# Reshaping a nanobody against the S-Ena endospore appendage

The target was the S-Ena type endospore appendage from Bacillaceae.

Target sequence: MNIRKQNHSIPPIHCHDVPHKVTACKKRLVGNEICGNIKQDCNGEFVTYWKAIGITPLPSGSVTVMNKSNCVMTVGANLDCYGCSCDGSCTNVKLFTLTEKDQSKSITLGSIACLMISCDGEVNQKASGRFCIELHYEKDCLPGEAD

Starting nanobody, numbered sequentially along the chain: QVQLVESGGGLVQAGGSLRLSCAVSGRITGPYRMGWFRQAPGKEREFVAGISEGGITTYVADSAKGRFTISRDNAKNSVYLQMDSLKPEDTALYYCAAQVIRGGPLELVPEDVDYWGQGTQVTVSS

This is the structural model for those sequences.
Amino acid sequence: MNIRKQNHSIPPIHCHDVPHKVTACKKRLVGNEICGNIKQDCNGEFVTYWKAIGITPLPSGSVTVMNKSNCVMTVGANLDCYGCSCDGSCTNVKLFTLTEKDQSKSITLGSIACLMISCDGEVNQKASGRFCIELHYEKDCLPGEAD
Amino acid sequence: QVQLVESGGGLVQAGGSLRLSCAVSGRITGPYRMGWFRQAPGKEREFVAGISEGGITTYVADSAKGRFTISRDNAKNSVYLQMDSLKPEDTALYYCAAQVIRGGPLELVPEDVDYWGQGTQVTVSS
Repeated sequence: MNIRKQNHSIPPIHCHDVPHKVTACKKRLVGNEICGNIKQDCNGEFVTYWKAIGITPLPSGSVTVMNKSNCVMTVGANLDCYGCSCDGSCTNVKLFTLTEKDQSKSITLGSIACLMISCDGEVNQKASGRFCIELHYEKDCLPGEAD
Repeated sequence: QVQLVESGGGLVQAGGSLRLSCAVSGRITGPYRMGWFRQAPGKEREFVAGISEGGITTYVADSAKGRFTISRDNAKNSVYLQMDSLKPEDTALYYCAAQVIRGGPLELVPEDVDYWGQGTQVTVSS
């Protein structure tokens, strides 16, 4: 039996299965690591590799990118607009550029909404590499989870 | 405030060359692509050439392919259009353009341009 200790003319968590009652709870900080391969044409086009959806406030975290190709990688981010918006009201930043094969760089950000990478090279050249993002964000409690 | 300032326009005879320059004053904080558009009297503004953030990858419209070359000097915050073998039909007002971090090809479209220059006139006489 899982009890909801409260009755506001209704009940709590323990809760068991159960008509809904909201109890106070603290938001908690959740950590998550996301890694992936970078593969794209070296044609100057930005490709999105990660974006936040439905996370409020936006996560903080660290981004690491490793270039395993001879293309030049420009790593960009949006800090405050879901979906990698590029309009003038959003904070877009260039994080760094990786100009050499086997070069990696990292940056820690207080807020990140998306990660995008543009690669430059010769006609038909392909870029390869890896990225990792360590994220921290707040998660709301569900009703009944506070105990 | 960000401004794009073109220079290098002028009058030139057919077969001649001009080099247009565009300097970015102020600071664009995100990565951005650059390009050139042109507008002849009575016509819509048309794309001429585009260049990536890194300055290596370029795209030139078919009407200018083989004759025009776009280049970029990030240390000087400048983009250039070298125009060779000029024809009377190249006569137009030439605009520098910048597009902040955005997917899609280097063939820019006007509605996705974030900053425009004032334009510099190129006139090619017969």

All structures and effects on binding here are a model's predictions, not measurements.

## 1. P31D/T57S/L106V

What P31D/T57S/L106V did, basically, was reduce predicted binding. The substitutions touched all three CDR loops, but neither this mutant nor the starting design could be placed reliably on the target, so no contacts explain the drop. The starting design remained the reference.

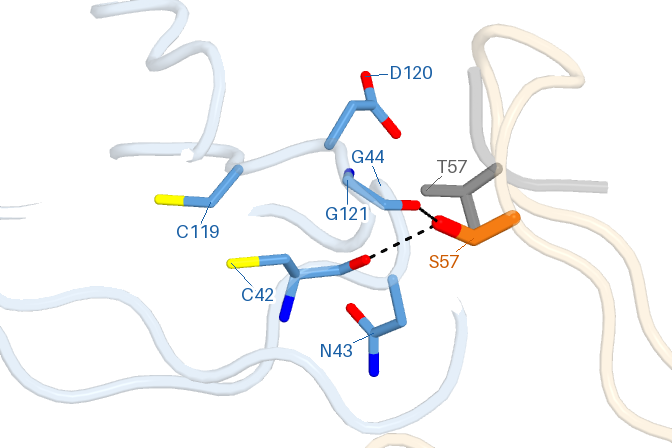
T57S near target N43, G44 and D120, with the old side chain gray, the new one orange and target residues blue. The close-ups each come from a single predicted structure, whose polar contacts are dashed; the description keeps to bonds found in a majority of the models.

## 2. P31L/G54A

For the P31L/G54A variant, the interface was predicted to bind far better. The nanobody now settled into a definite position. In CDR1, L31 nestled against target F46, N92, V93 and K94 and formed a backbone-to-backbone hydrogen bond with N92. In CDR2, A54 only grazed target T74 and D120.

Leucine offers a greasy side chain and the backbone NH that proline lacks, making it the likelier contributor, though it was not tested alone. This mutant became the reference.

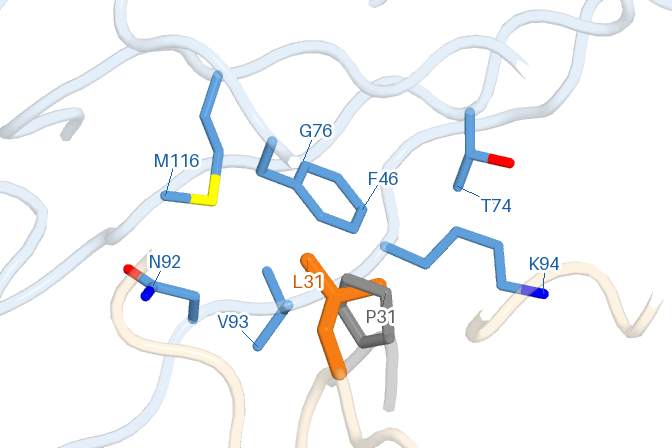
P31L among target F46, N92, V93 and K94.

## 3. S52H/I56Q/T57Y

Under S52H/I56Q/T57Y, predicted affinity fell sharply. In the reference, these CDR2 residues surrounded target D120: S52 and T57 hydrogen-bonded to it, and I56 leaned on it and on target V72. T57 also rested against target N43.

The mutant had no dependable placement. Small hydroxyl side chains suit a carboxylate at close range, and two bulky rings probably could not reproduce that geometry.

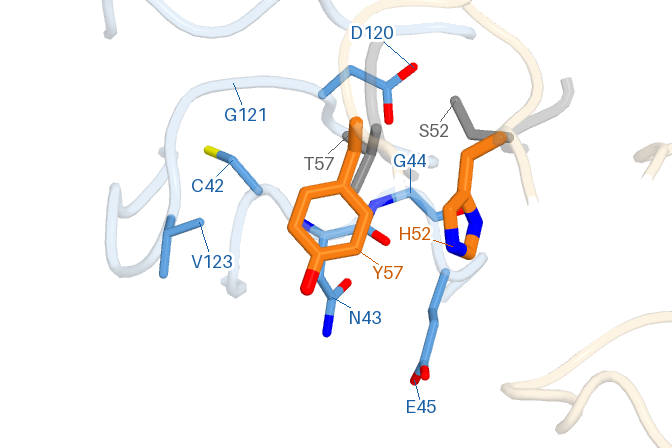
T57Y and S52H near target N43, G44 and D120.

## 4. L31D/G104Y/P105N

When L31D/G104Y/P105N was modeled, the complex was strongly destabilized and no longer had a clear arrangement. G104 and P105 in CDR3 had only brushed target E45, whereas L31 had sat against target F46 and V93. A charge on that nonpolar patch is a plausible cause, although replacing glycine and proline could also have reshaped CDR3.

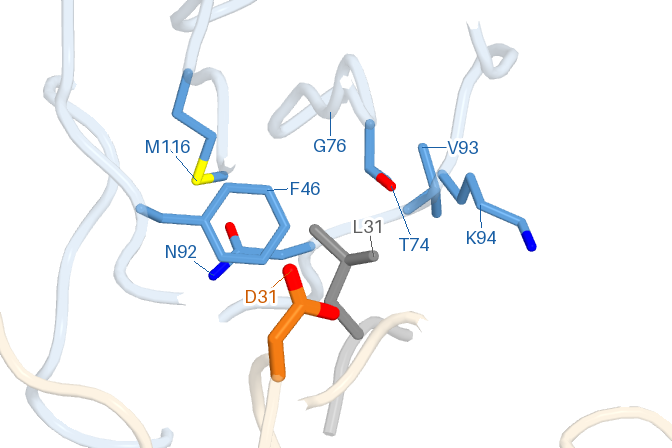
L31D beside target F46, N92, V93 and K94.

## 5. G30H/L31A/A54R

Per the model, G30H/L31A/A54R probably impaired recognition of the target severely. The nanobody again lacked a reliable position. Alanine is likely too short to cover leucine's patch. The other substitutions added bulk where G30 had skimmed target T91 and N92, and A54 had skimmed target T74 and D120, so crowding may also have contributed.

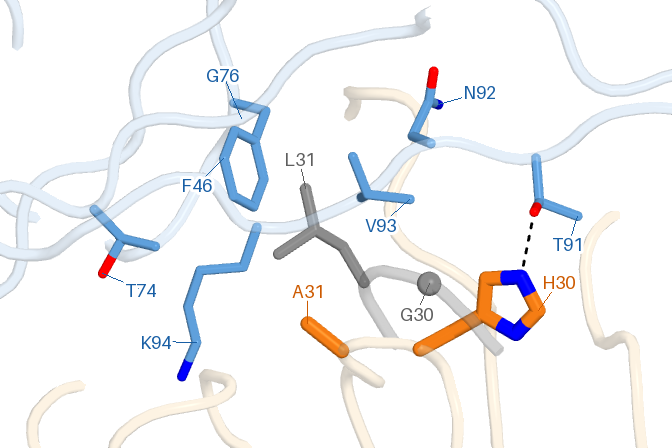
L31A and G30H near target F46, T91, N92 and V93.

## 6. R33V/V100L/P105G

What R33V/V100L/P105G did was boost predicted binding. In CDR3, L100 reached target T91, where valine had made no lasting contact, and G105 kept proline's light touch on target E45. In CDR1, V33 gave up arginine's faint contact with target G44.

Leucine's extra reach may have helped, but the three substitutions cannot be separated. The gain came despite the loss of a salt bridge between binder E53 and target K94. This mutant became the reference.

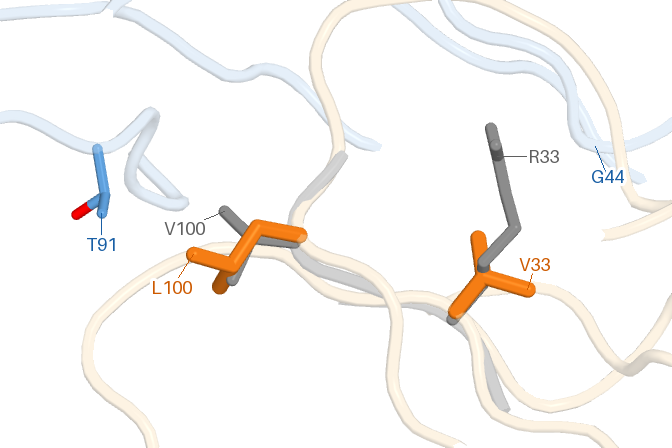
V100L and R33V with target T91 and G44.

## 7. I101V/L106V

For the I101V/L106V variant, the interface was predicted to bind about the same. Like isoleucine, V101 lay against target F46 and M116 and hydrogen-bonded through its backbone to target N92. V106 stayed at the fringe of target N43 and G44.

The binder's E53 salt bridge returned, its T57 met target G44, and its G104 formed a backbone hydrogen bond with target F46. These extra contacts brought no clear benefit, and the reference was unchanged.

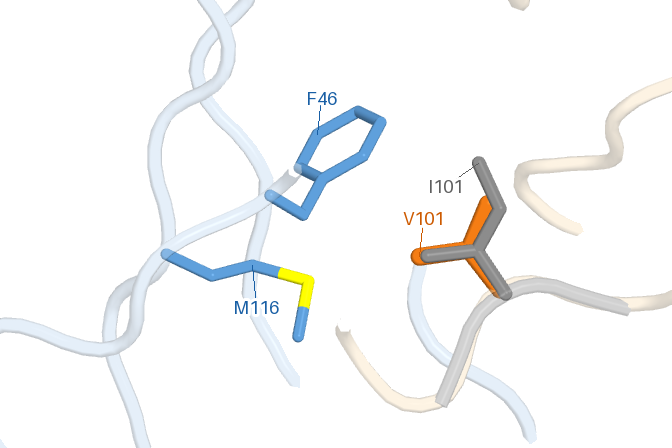
I101V against target F46 and M116.

## 8. L31P/I101V

Under L31P/I101V, predicted affinity dropped steeply. P31 touched target F46, N92 and M116, but lost leucine's contacts with V93 and K94 and its backbone bond to N92. V101 retained only F46. A new backbone bond from binder G30 to target N92 and the return of the E53 salt bridge did not compensate.

Since I101V had been tolerated in the previous mutant, proline was the likely culprit.

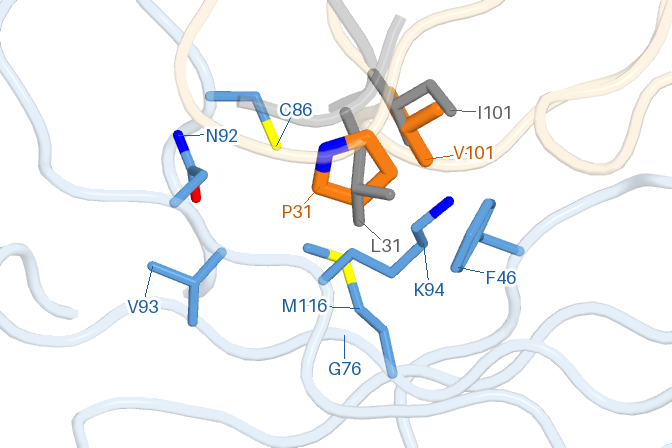
L31P and I101V near target F46, N92, V93, K94 and M116.

## 9. L100I/G105N

When L100I/G105N was modeled, the complex was destabilized. I100 only grazed target T91, and N105 lost glycine's slight contact with target E45, although binder L106 moved against target G44 and E45. Isoleucine branches closer to the backbone than leucine and may have fitted less well, or the loop may have needed glycine's flexibility.

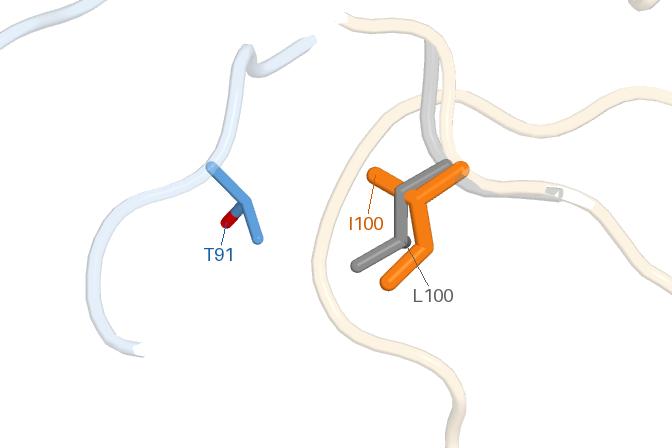
L100I next to target T91.

## 10. I28T/T29D/I101V

Per the model, I28T/T29D/I101V probably enhanced recognition of the target. In CDR1, T29 had made a backbone hydrogen bond to target T91, while D29 instead paired backbone to backbone with target K94. Position 28 made no lasting contact either way, and V101 kept isoleucine's contacts.

Binder S52 gained contact with target G44, while binder E53 met target F46 and recovered its salt bridge with K94. With I101V apparently neutral earlier, the CDR1 pair probably helped by reseating the loop. This mutant became the reference.

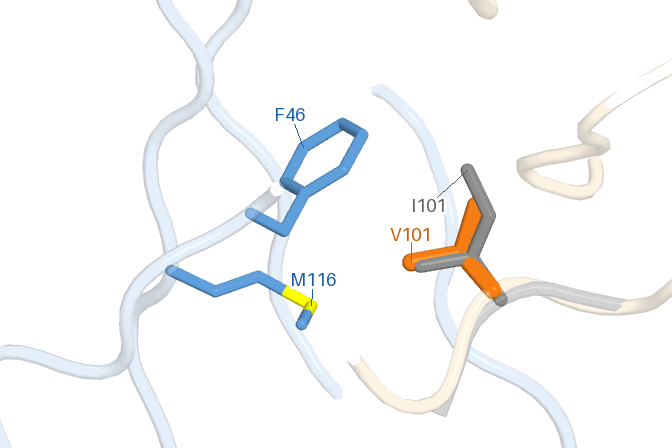
I101V beside target F46 and M116.

## 11. S52E/L100F

What S52E/L100F did was cut predicted binding drastically. E52 replaced serine's hydrogen bond to target D120 with a negative charge close to that aspartate, and binder T57 lost its backbone bond to it. Repulsion is the natural suspect.

F100 touched target C86 and T91, where leucine in this reference rested on C86 alone. However, binder V101 lost target M116 and binder E53 lost target F46, so the ring may also have disturbed the fit.

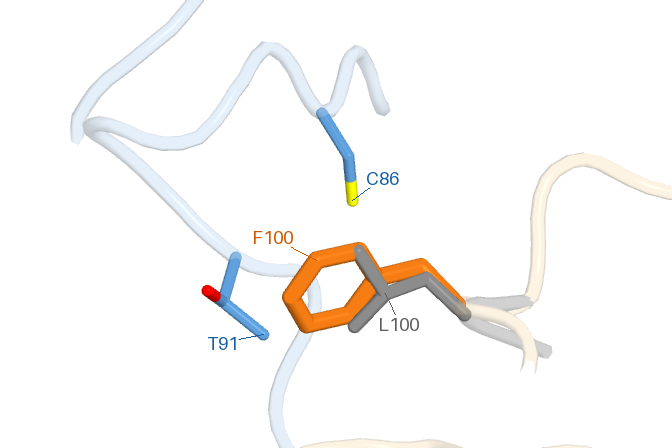
L100F with target C86 and T91.

## 12. L31F/E53W/I56Y

For the L31F/E53W/I56Y variant, the interface was predicted to bind far worse. F31 kept leucine's neighbors and added target T74, but lost the backbone bond to target N92. W53 still lay against target K94, without glutamate's salt bridge or its contact with target F46. Y56 stayed on target V72 and D120 and added a backbone bond to D120.

The three aromatic rings presumably distorted a close fit, and new contacts elsewhere did not make up for it.

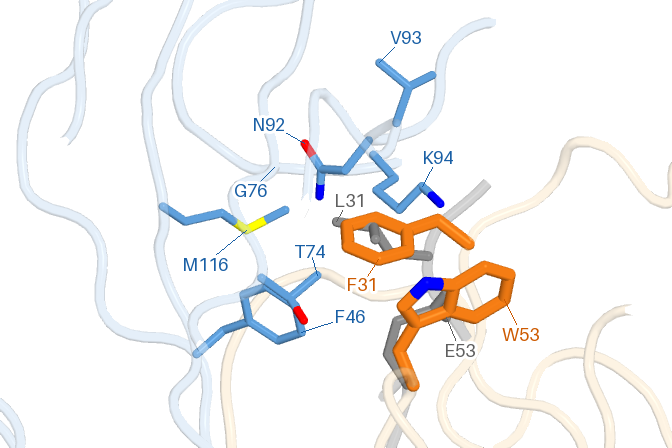
L31F and E53W near target F46, T74, N92 and K94.

## 13. G30I/L106F

Under G30I/L106F, predicted affinity held roughly steady. I30 pressed against target T91, where glycine had skimmed T91, N92 and V93. F106 lost leucine's faint contacts with target N43 and G44. Small gains around binder I56 and G104 came with the loss of the contact between binder S52 and target G44. Both substituted positions seemed peripheral, and the reference stayed.

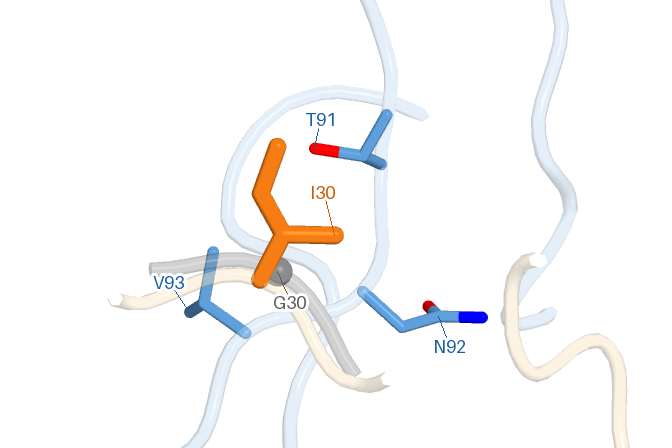
G30I beside target T91, N92 and V93.

## 14. G30I/V109K

When G30I/V109K was modeled, the complex was essentially unaffected. I30 again met target T91, as did binder L100, while position 109 in CDR3 made no lasting contact as valine or lysine. Covering more of T91 apparently added little, and this mutant was not carried forward.

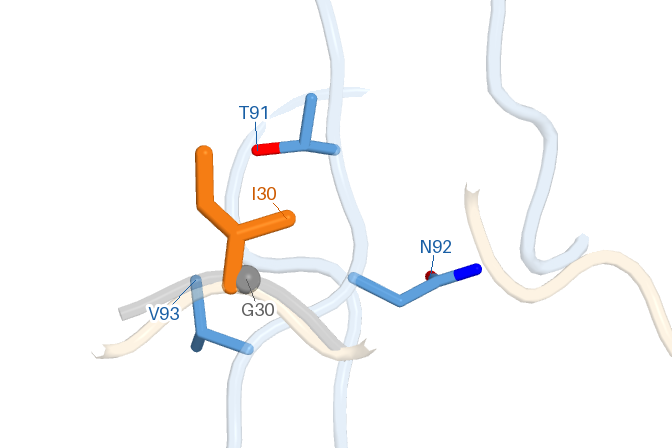
G30I near target T91, N92 and V93.

## 15. R27F/G104H

Per the model, R27F/G104H probably impaired recognition of the target. In CDR1, F27 lost arginine's light contacts with target T91 and V93, while H104 brushed target E45 just as glycine had. Binder V101 lost target M116, hinting that CDR3 had shifted, but the contacts do not show which substitution was responsible.

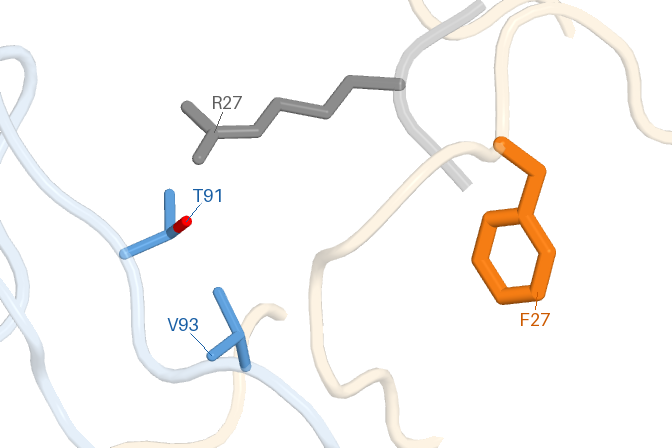
R27F near target T91 and V93.

## What this target wants

The best design overall was mutant 10, which carried I28T/T29D/P31L/R33V/G54A/V100L/I101V/P105G. It had a confidently modeled interface and was predicted to bind far better than the start.

Final sequence: QVQLVESGGGLVQAGGSLRLSCAVSGRTDGLYVMGWFRQAPGKEREFVAGISEAGITTYVADSAKGRFTISRDNAKNSVYLQMDSLKPEDTALYYCAAQLVRGGGLELVPEDVDYWGQGTQVTVSS

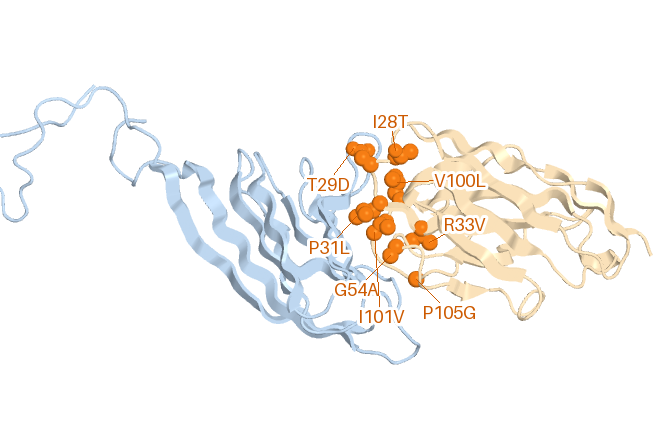
The final complex, with the target pale blue, the nanobody pale orange and side chains that differ from the start as orange spheres.

The predictions favor medium-sized aliphatic side chains around target F46. On the binder, that means leucine at 31 and valine or isoleucine at 101, which also reaches target M116, with both backbones hydrogen-bonded to target N92. Leucine is favored at 100, near target C86 and T91.

Around target D120, they favor the small hydroxyl side chains of binder S52 and T57, with I56 against target V72. Target K94 is met by a salt bridge from binder E53 and by the backbone of binder D29. Binder positions 30, 106 and 109 appear more forgiving.

They argue against proline, aspartate, alanine or phenylalanine at binder position 31, a negative charge beside target D120, and large rings in CDR2, although each was tested only alongside other substitutions. Extra contacts alone did not reliably improve predicted binding.